# Shaping a nanobody against the phosphocarrier protein HPr

A threonine on an exposed β-strand is the landmark of this site: the starting nanobody meets it with side chains and backbone alike. It belongs to our target, HPr from Negativicutes, a phosphoryl carrier of the bacterial phosphotransferase system.

Target sequence: MEALVTIINKSGVHARPAAMLAQMGRRYTSKITYTAKGITADGKNIIPIINLGLSCGTQVLITAEGDDEQEAIKALSELVNNRFGEHQ

Starting nanobody: QVQLVESGGGLVQPGGSLRLSCVDSRSIFSTYHVNWYRQAPGKERELVAALSSSGGTAYADSVKGRFTISRDNAKNTVYLQMRDLKPEDTAVYYCNLHDPDRFGTGPWGQGTQVTVSS

Co-folded model of the target and the binder:
């Protein structure tokens, strides 16, 4: 299952948002990836997510494949769309 | 090594349609994810449409309902059907492959120019 989302928090996906994505992804059995800029990163590891360089305005493809893929896509998309809990 | 060739770009008026093609010389499209990106002058390359190896699709909000990604495995070709084109769709369009079993980068094509101008 796929969702294409935009990074909307000003700071982008630095260490704290990357950790939130990886930790949320580890709650699911599905295989999770993030794709941007022609690079596909492991969605359960902080370092590959940081290395994507997901700045504000970046279009990111979230892929989840597994029995809980719908729940994973929903949860991960909501983290992005809620700015990782950042006010801006 | 994968060789990708985009084609089908051109000059169209606002409201017009174009169908872009991405051809893979090694007949591996059926096992790969295929993504379309675009790059407007002075902007970063952005992902606009995705087609997974399982047939799932995703679109950027700016193109939803206007762009359709599809695959013809017999021809090793992926298409991006663009309808109701707008001046802001003006860009070089690229296709890019990703192996679903690997992380990292996949190959790029050379791109095809789309210009929407009255």

Every structure and binding effect described here is computed, not measured. Numbering runs sequentially along each chain, without an antibody scheme.

That threonine is target T40. From the binder's CDR3, H98 hydrogen-bonds to it, G104 pairs with its backbone, and F103 covers it along with target T33, A41 and D42. Nearby, binder Y37 and W108 meet the target's K37–G38 loop, while binder L47 and A50 rest against target L61. Each variant is compared with its parent, the best design so far.

## 1. F103A and G104R

Basically, F103A with G104R pushes predicted binding sharply downward. No reliable complex emerges. Alanine removes the ring covering target T40 to D42, and arginine adds bulk where the backbones meet; either could be responsible.

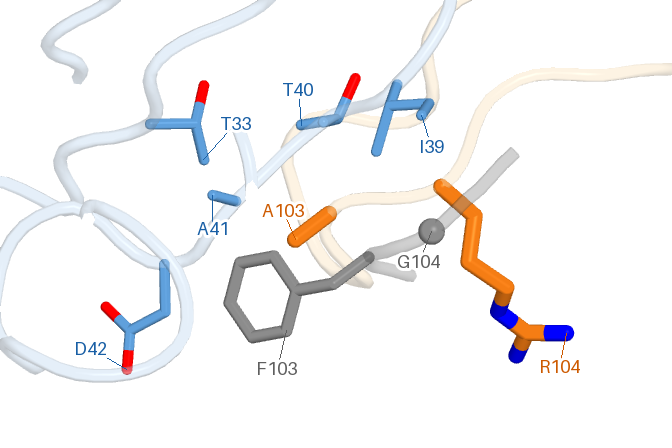
F103A and G104R near target T33, T40, A41 and D42, with old side chains gray, new ones orange and target residues blue. Only one of the repeated predictions is pictured each time, with dashes for its possible hydrogen bonds; some don't hold up in repeat predictions, and the text doesn't count them.

## 2. H98Y and R102Y

What H98Y with R102Y produces is much weaker predicted binding. In the parent, H98 hydrogen-bonds to target T40, which R102 only grazes. Tyrosine may be too long for position 98, but the variant cannot be placed well enough to check.

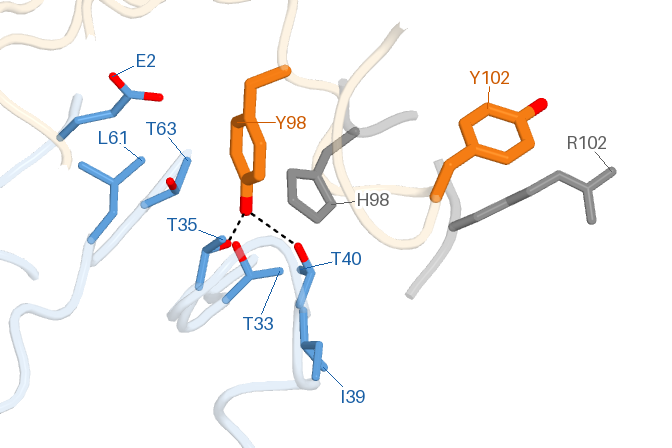
H98Y and R102Y near target T33, T35, I39 and T40.

## 3. N35V and G104S

The entry for N35V with G104S reads: a predicted regression from the parent. Binder position 35 stays marginal, but S104 loses the backbone hydrogen bond to target T40, and binder P100 loses its own to target K31. Glycine may permit a loop shape that serine disfavors.

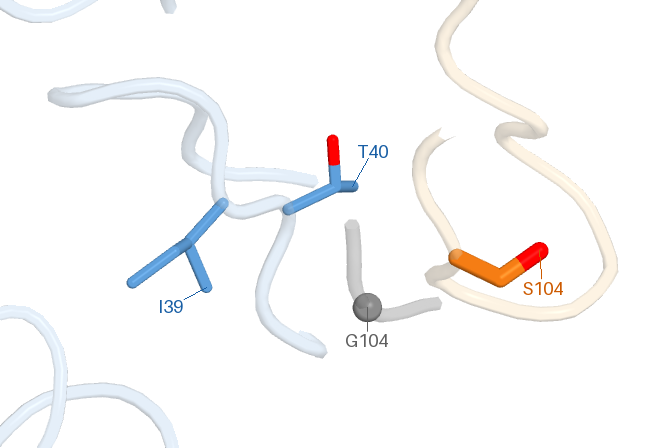
G104S beside target I39 and T40.

## 4. H33F and T105N

Introduced into this binder, H33F and T105N are a large setback for modelled binding. Binder H33 has no steady contact in the parent, and T105 merely brushes target G38 and I39. With the variant's placement uncertain, the contacts leave this loss unexplained.

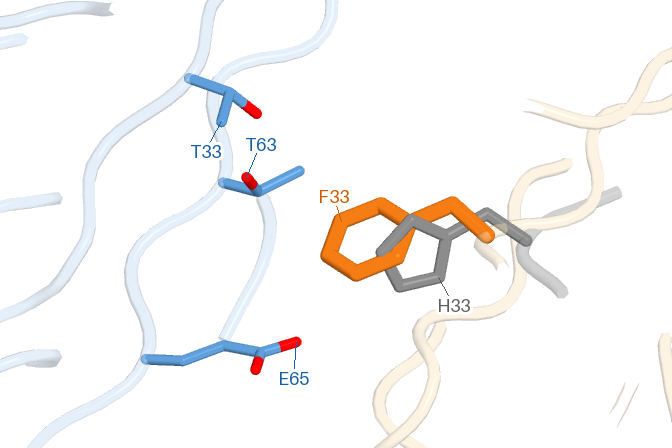
H33F near target T33, T63 and E65.

## 5. F103Y and T105Y

F103Y with T105Y drives expected binding far downward. No dependable structure results. A hydroxyl may fit poorly where F103 lies over target T40 to D42, or a ring at 105 may crowd target G38 and I39.

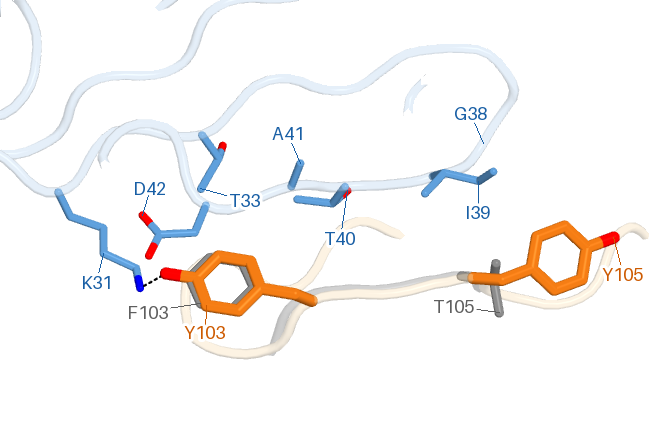
F103Y and T105Y along target G38 to D42.

## 6. D101N and G104K

What D101N and G104K yield is far weaker computed binding. The complex is unresolved, but chemistry suggests two costs: asparagine removes a negative charge near target K31, and lysine may disturb the backbone pairing with target T40.

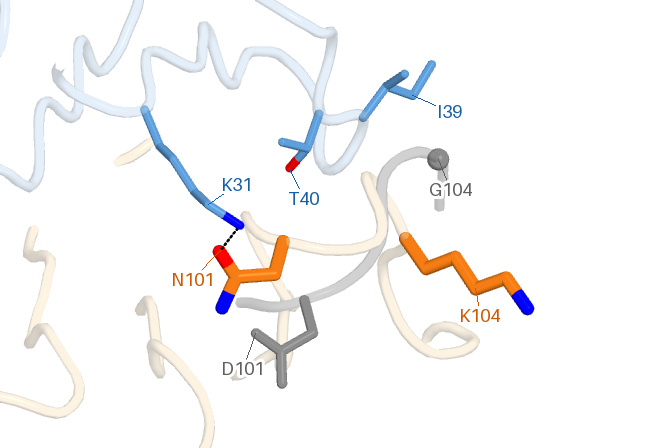
D101N and G104K near target K31, I39 and T40.

## 7. H33N and A50L

For H33N with A50L, we note a steep predicted regression. The parent's small A50 sits against target L61, and leucine may not fit that space. Without a trustworthy complex, we cannot exclude H33N as the cause.

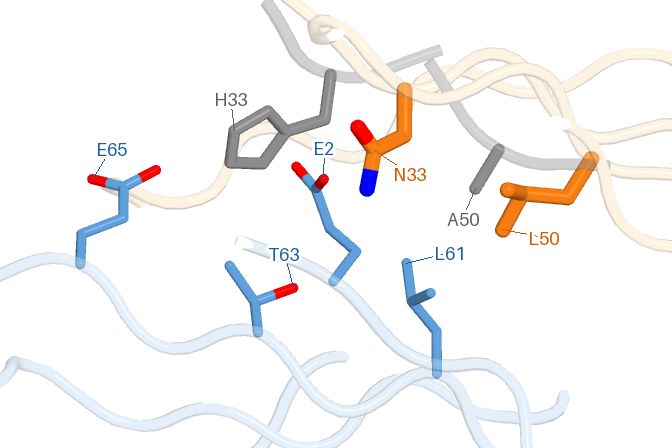
A50L and H33N near target E2, L61, T63 and E65.

## 8. A50G and Y59K

In this binder, A50G and Y59K are a major setback for predicted binding. The variant finds no convincing position. Glycine deletes the methyl touching target L61, and lysine brings charge near target L4, both plausibly poor matches for a hydrophobic patch.

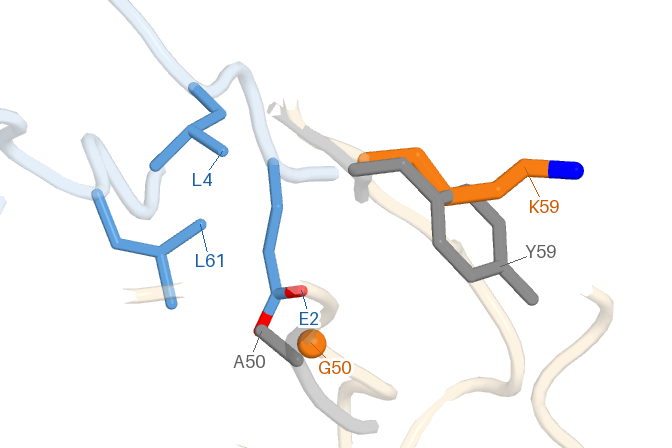
A50G and Y59K near target E2, L4 and L61.

## 9. H33Y and S53T

Basically, H33Y with S53T pushes predicted binding upward. Where histidine had no lasting contact, binder Y33 lies against target E2, L61 and T63. The hydrogen bond to target E2 passes from binder S52 to the backbone of binder T57.

Position 53 still makes no steady contact, so tyrosine is the likelier contributor, its ring and hydroxyl suiting a partly polar surface. Phenylalanine came with a different partner in variant 4, so we cannot credit the hydroxyl alone. Both swaps enter the new parent.

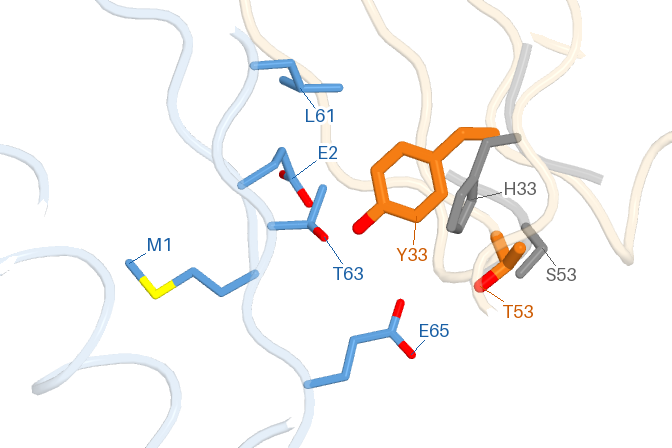
H33Y and S53T near target E2, L61 and T63.

## 10. S52R and F103P

What S52R with F103P produces is much weaker modelled binding. R52 reaches further than serine, hydrogen-bonding to target T35 and T63. However, P103 keeps only target A41 from phenylalanine's broad footprint, and binder Y33 and A50 leave target L61. The losses apparently outweigh the new bonds, and the parent stays.

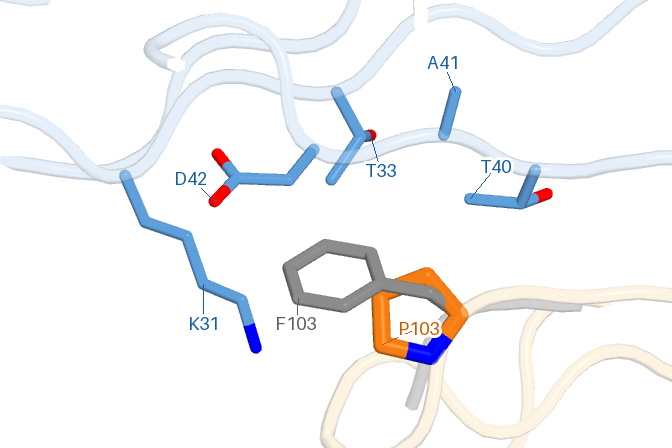
F103P near target T33, T40, A41 and D42.

## 11. T31S and H98T

T31S with H98T registers as a large predicted regression. Binder T31 has no steady contact to lose, whereas H98 hydrogen-bonds to target T40. A shorter side chain might fit poorly in this parent, though the new complex is too uncertain to tell.

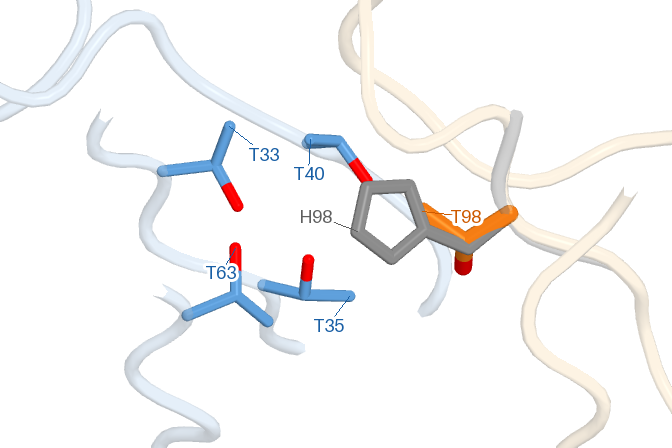
H98T, with the variant laid onto the parent's pose, near target T33, T35, T40 and T63.

## 12. S52R and H98T

Introduced together, S52R and H98T are an improvement for predicted binding. R52 lies along target E2 and T63, its positive charge suiting the glutamate. T98 keeps the hydrogen bond to target T40 and adds contact with target G38 and I39. Binder Y33 shifts from target L61 to target T33 and T40, hydrogen-bonding to the former threonine.

Each swap has appeared in a losing pair, so context matters. Perhaps the smaller T98 makes room for Y33 as arginine moves in alongside. Both are carried forward.

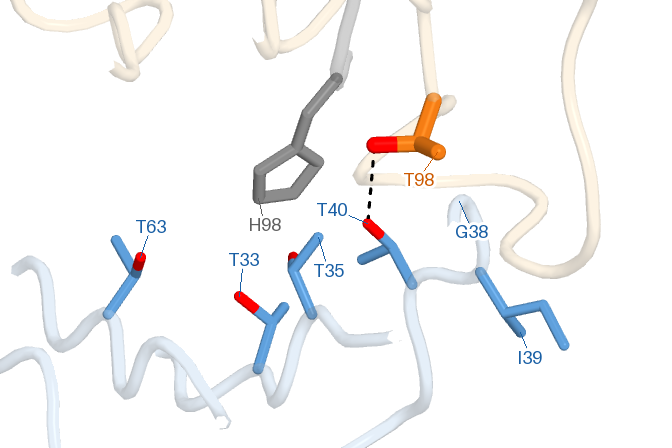
H98T near target T33, G38, I39 and T40.

## 13. F103S and T105W

F103S with T105W moves computed binding downward. S103 hydrogen-bonds to the backbone of target D42 and touches target P48, but the aromatic cover is gone. W105 engages target I39 less than threonine does. A new backbone bond from binder G106 to target G38 seemingly cannot compensate.

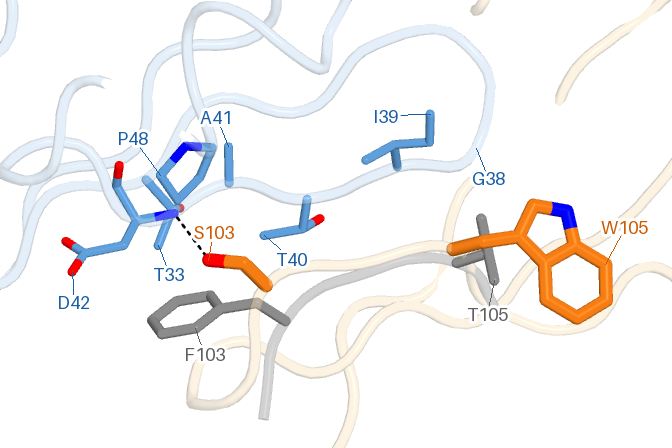
F103S and T105W near target G38 to D42 and P48.

## 14. R52Y and S54D

What R52Y and S54D deliver is far weaker expected binding. The complex is poorly defined, but charge offers a reading: tyrosine removes the cation beside target E2, and aspartate puts an anion where serine hydrogen-bonds to target E65.

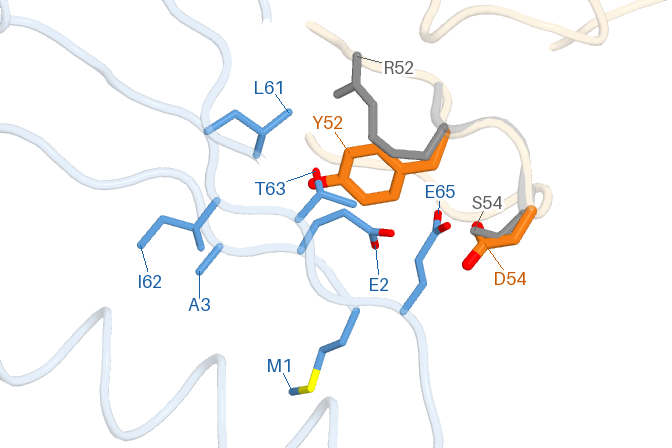
R52Y and S54D, with the variant laid onto the parent's pose, near target E2, T63 and E65.

## 15. R52K and P100S

The entry for R52K with P100S reads: a severe predicted regression. No reliable placement emerges. Lysine keeps the charge but lacks arginine's flat guanidinium, which may matter against target E2 and T63. Serine may loosen the loop where proline's backbone bonds to target K31.

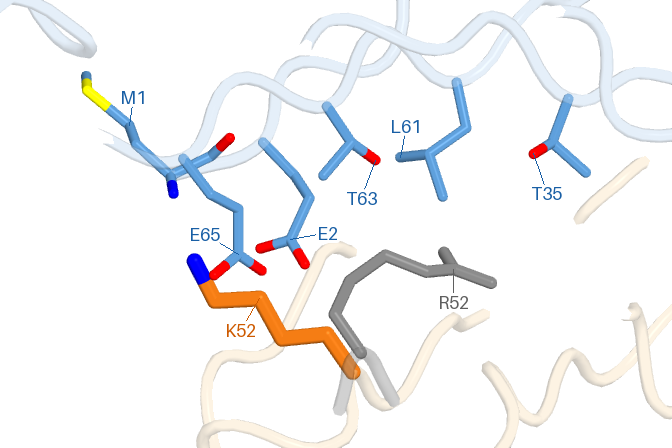
R52K near target E2, L61, T63 and E65.

## 16. D99N and T105P

Introduced into the parent, D99N and T105P improve predicted binding. Position 99 only skims target T40 before and after, and P105 touches target I39 less than threonine does. The gains lie elsewhere: binder G106 pairs with the backbone of target G38, and binder W108 settles against target K37. Proline may steady the loop, but D99N could also contribute. Both swaps are kept.

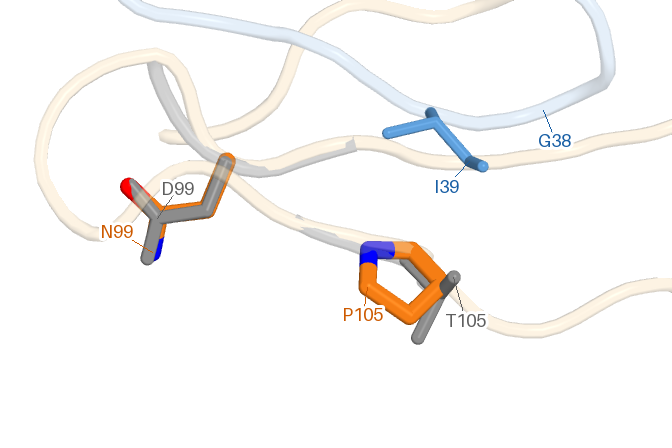
T105P and D99N near target G38 and I39.

## The resulting design

Variant 16 is the overall best, predicted to bind far better than the start. It carries H33Y, S52R, S53T, H98T, D99N and T105P.

Final sequence: QVQLVESGGGLVQPGGSLRLSCVDSRSIFSTYYVNWYRQAPGKERELVAALRTSGGTAYADSVKGRFTISRDNAKNTVYLQMRDLKPEDTAVYYCNLTNPDRFGPGPWGQGTQVTVSS

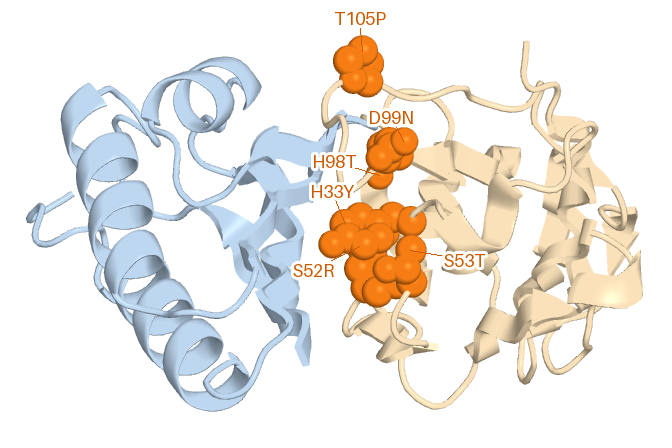
The final complex, with the target pale blue, the binder pale orange and side chains that differ from the start as orange spheres.

## What this target wants

The predictions favor a CDR3 lying closely along target G38 to D42. That means a compact, hydrogen-bonding threonine at binder position 98, phenylalanine at 103, and glycines at 104 and 106 for backbone pairing, with prolines at 100 and 105 plausibly holding the shape. Binder D101 adds a salt bridge to target K31.

Around this core, they favor binder Y33 against the target's threonines, R52 (together with T98) beside target E2, and a small hydrogen-bond donor at 54 facing target E65. Binder L47 and A58 supply nonpolar contact with the target's leucine patch, while aromatic Y37 and W108 hold the target's K37–G38 loop.

Because swaps come in pairs, single-position lessons remain inferences. Still, the predictions argue against replacing binder F103 or G104, resizing A50, putting large aromatics at 98 or 105, or bringing negative charge toward the target's glutamates.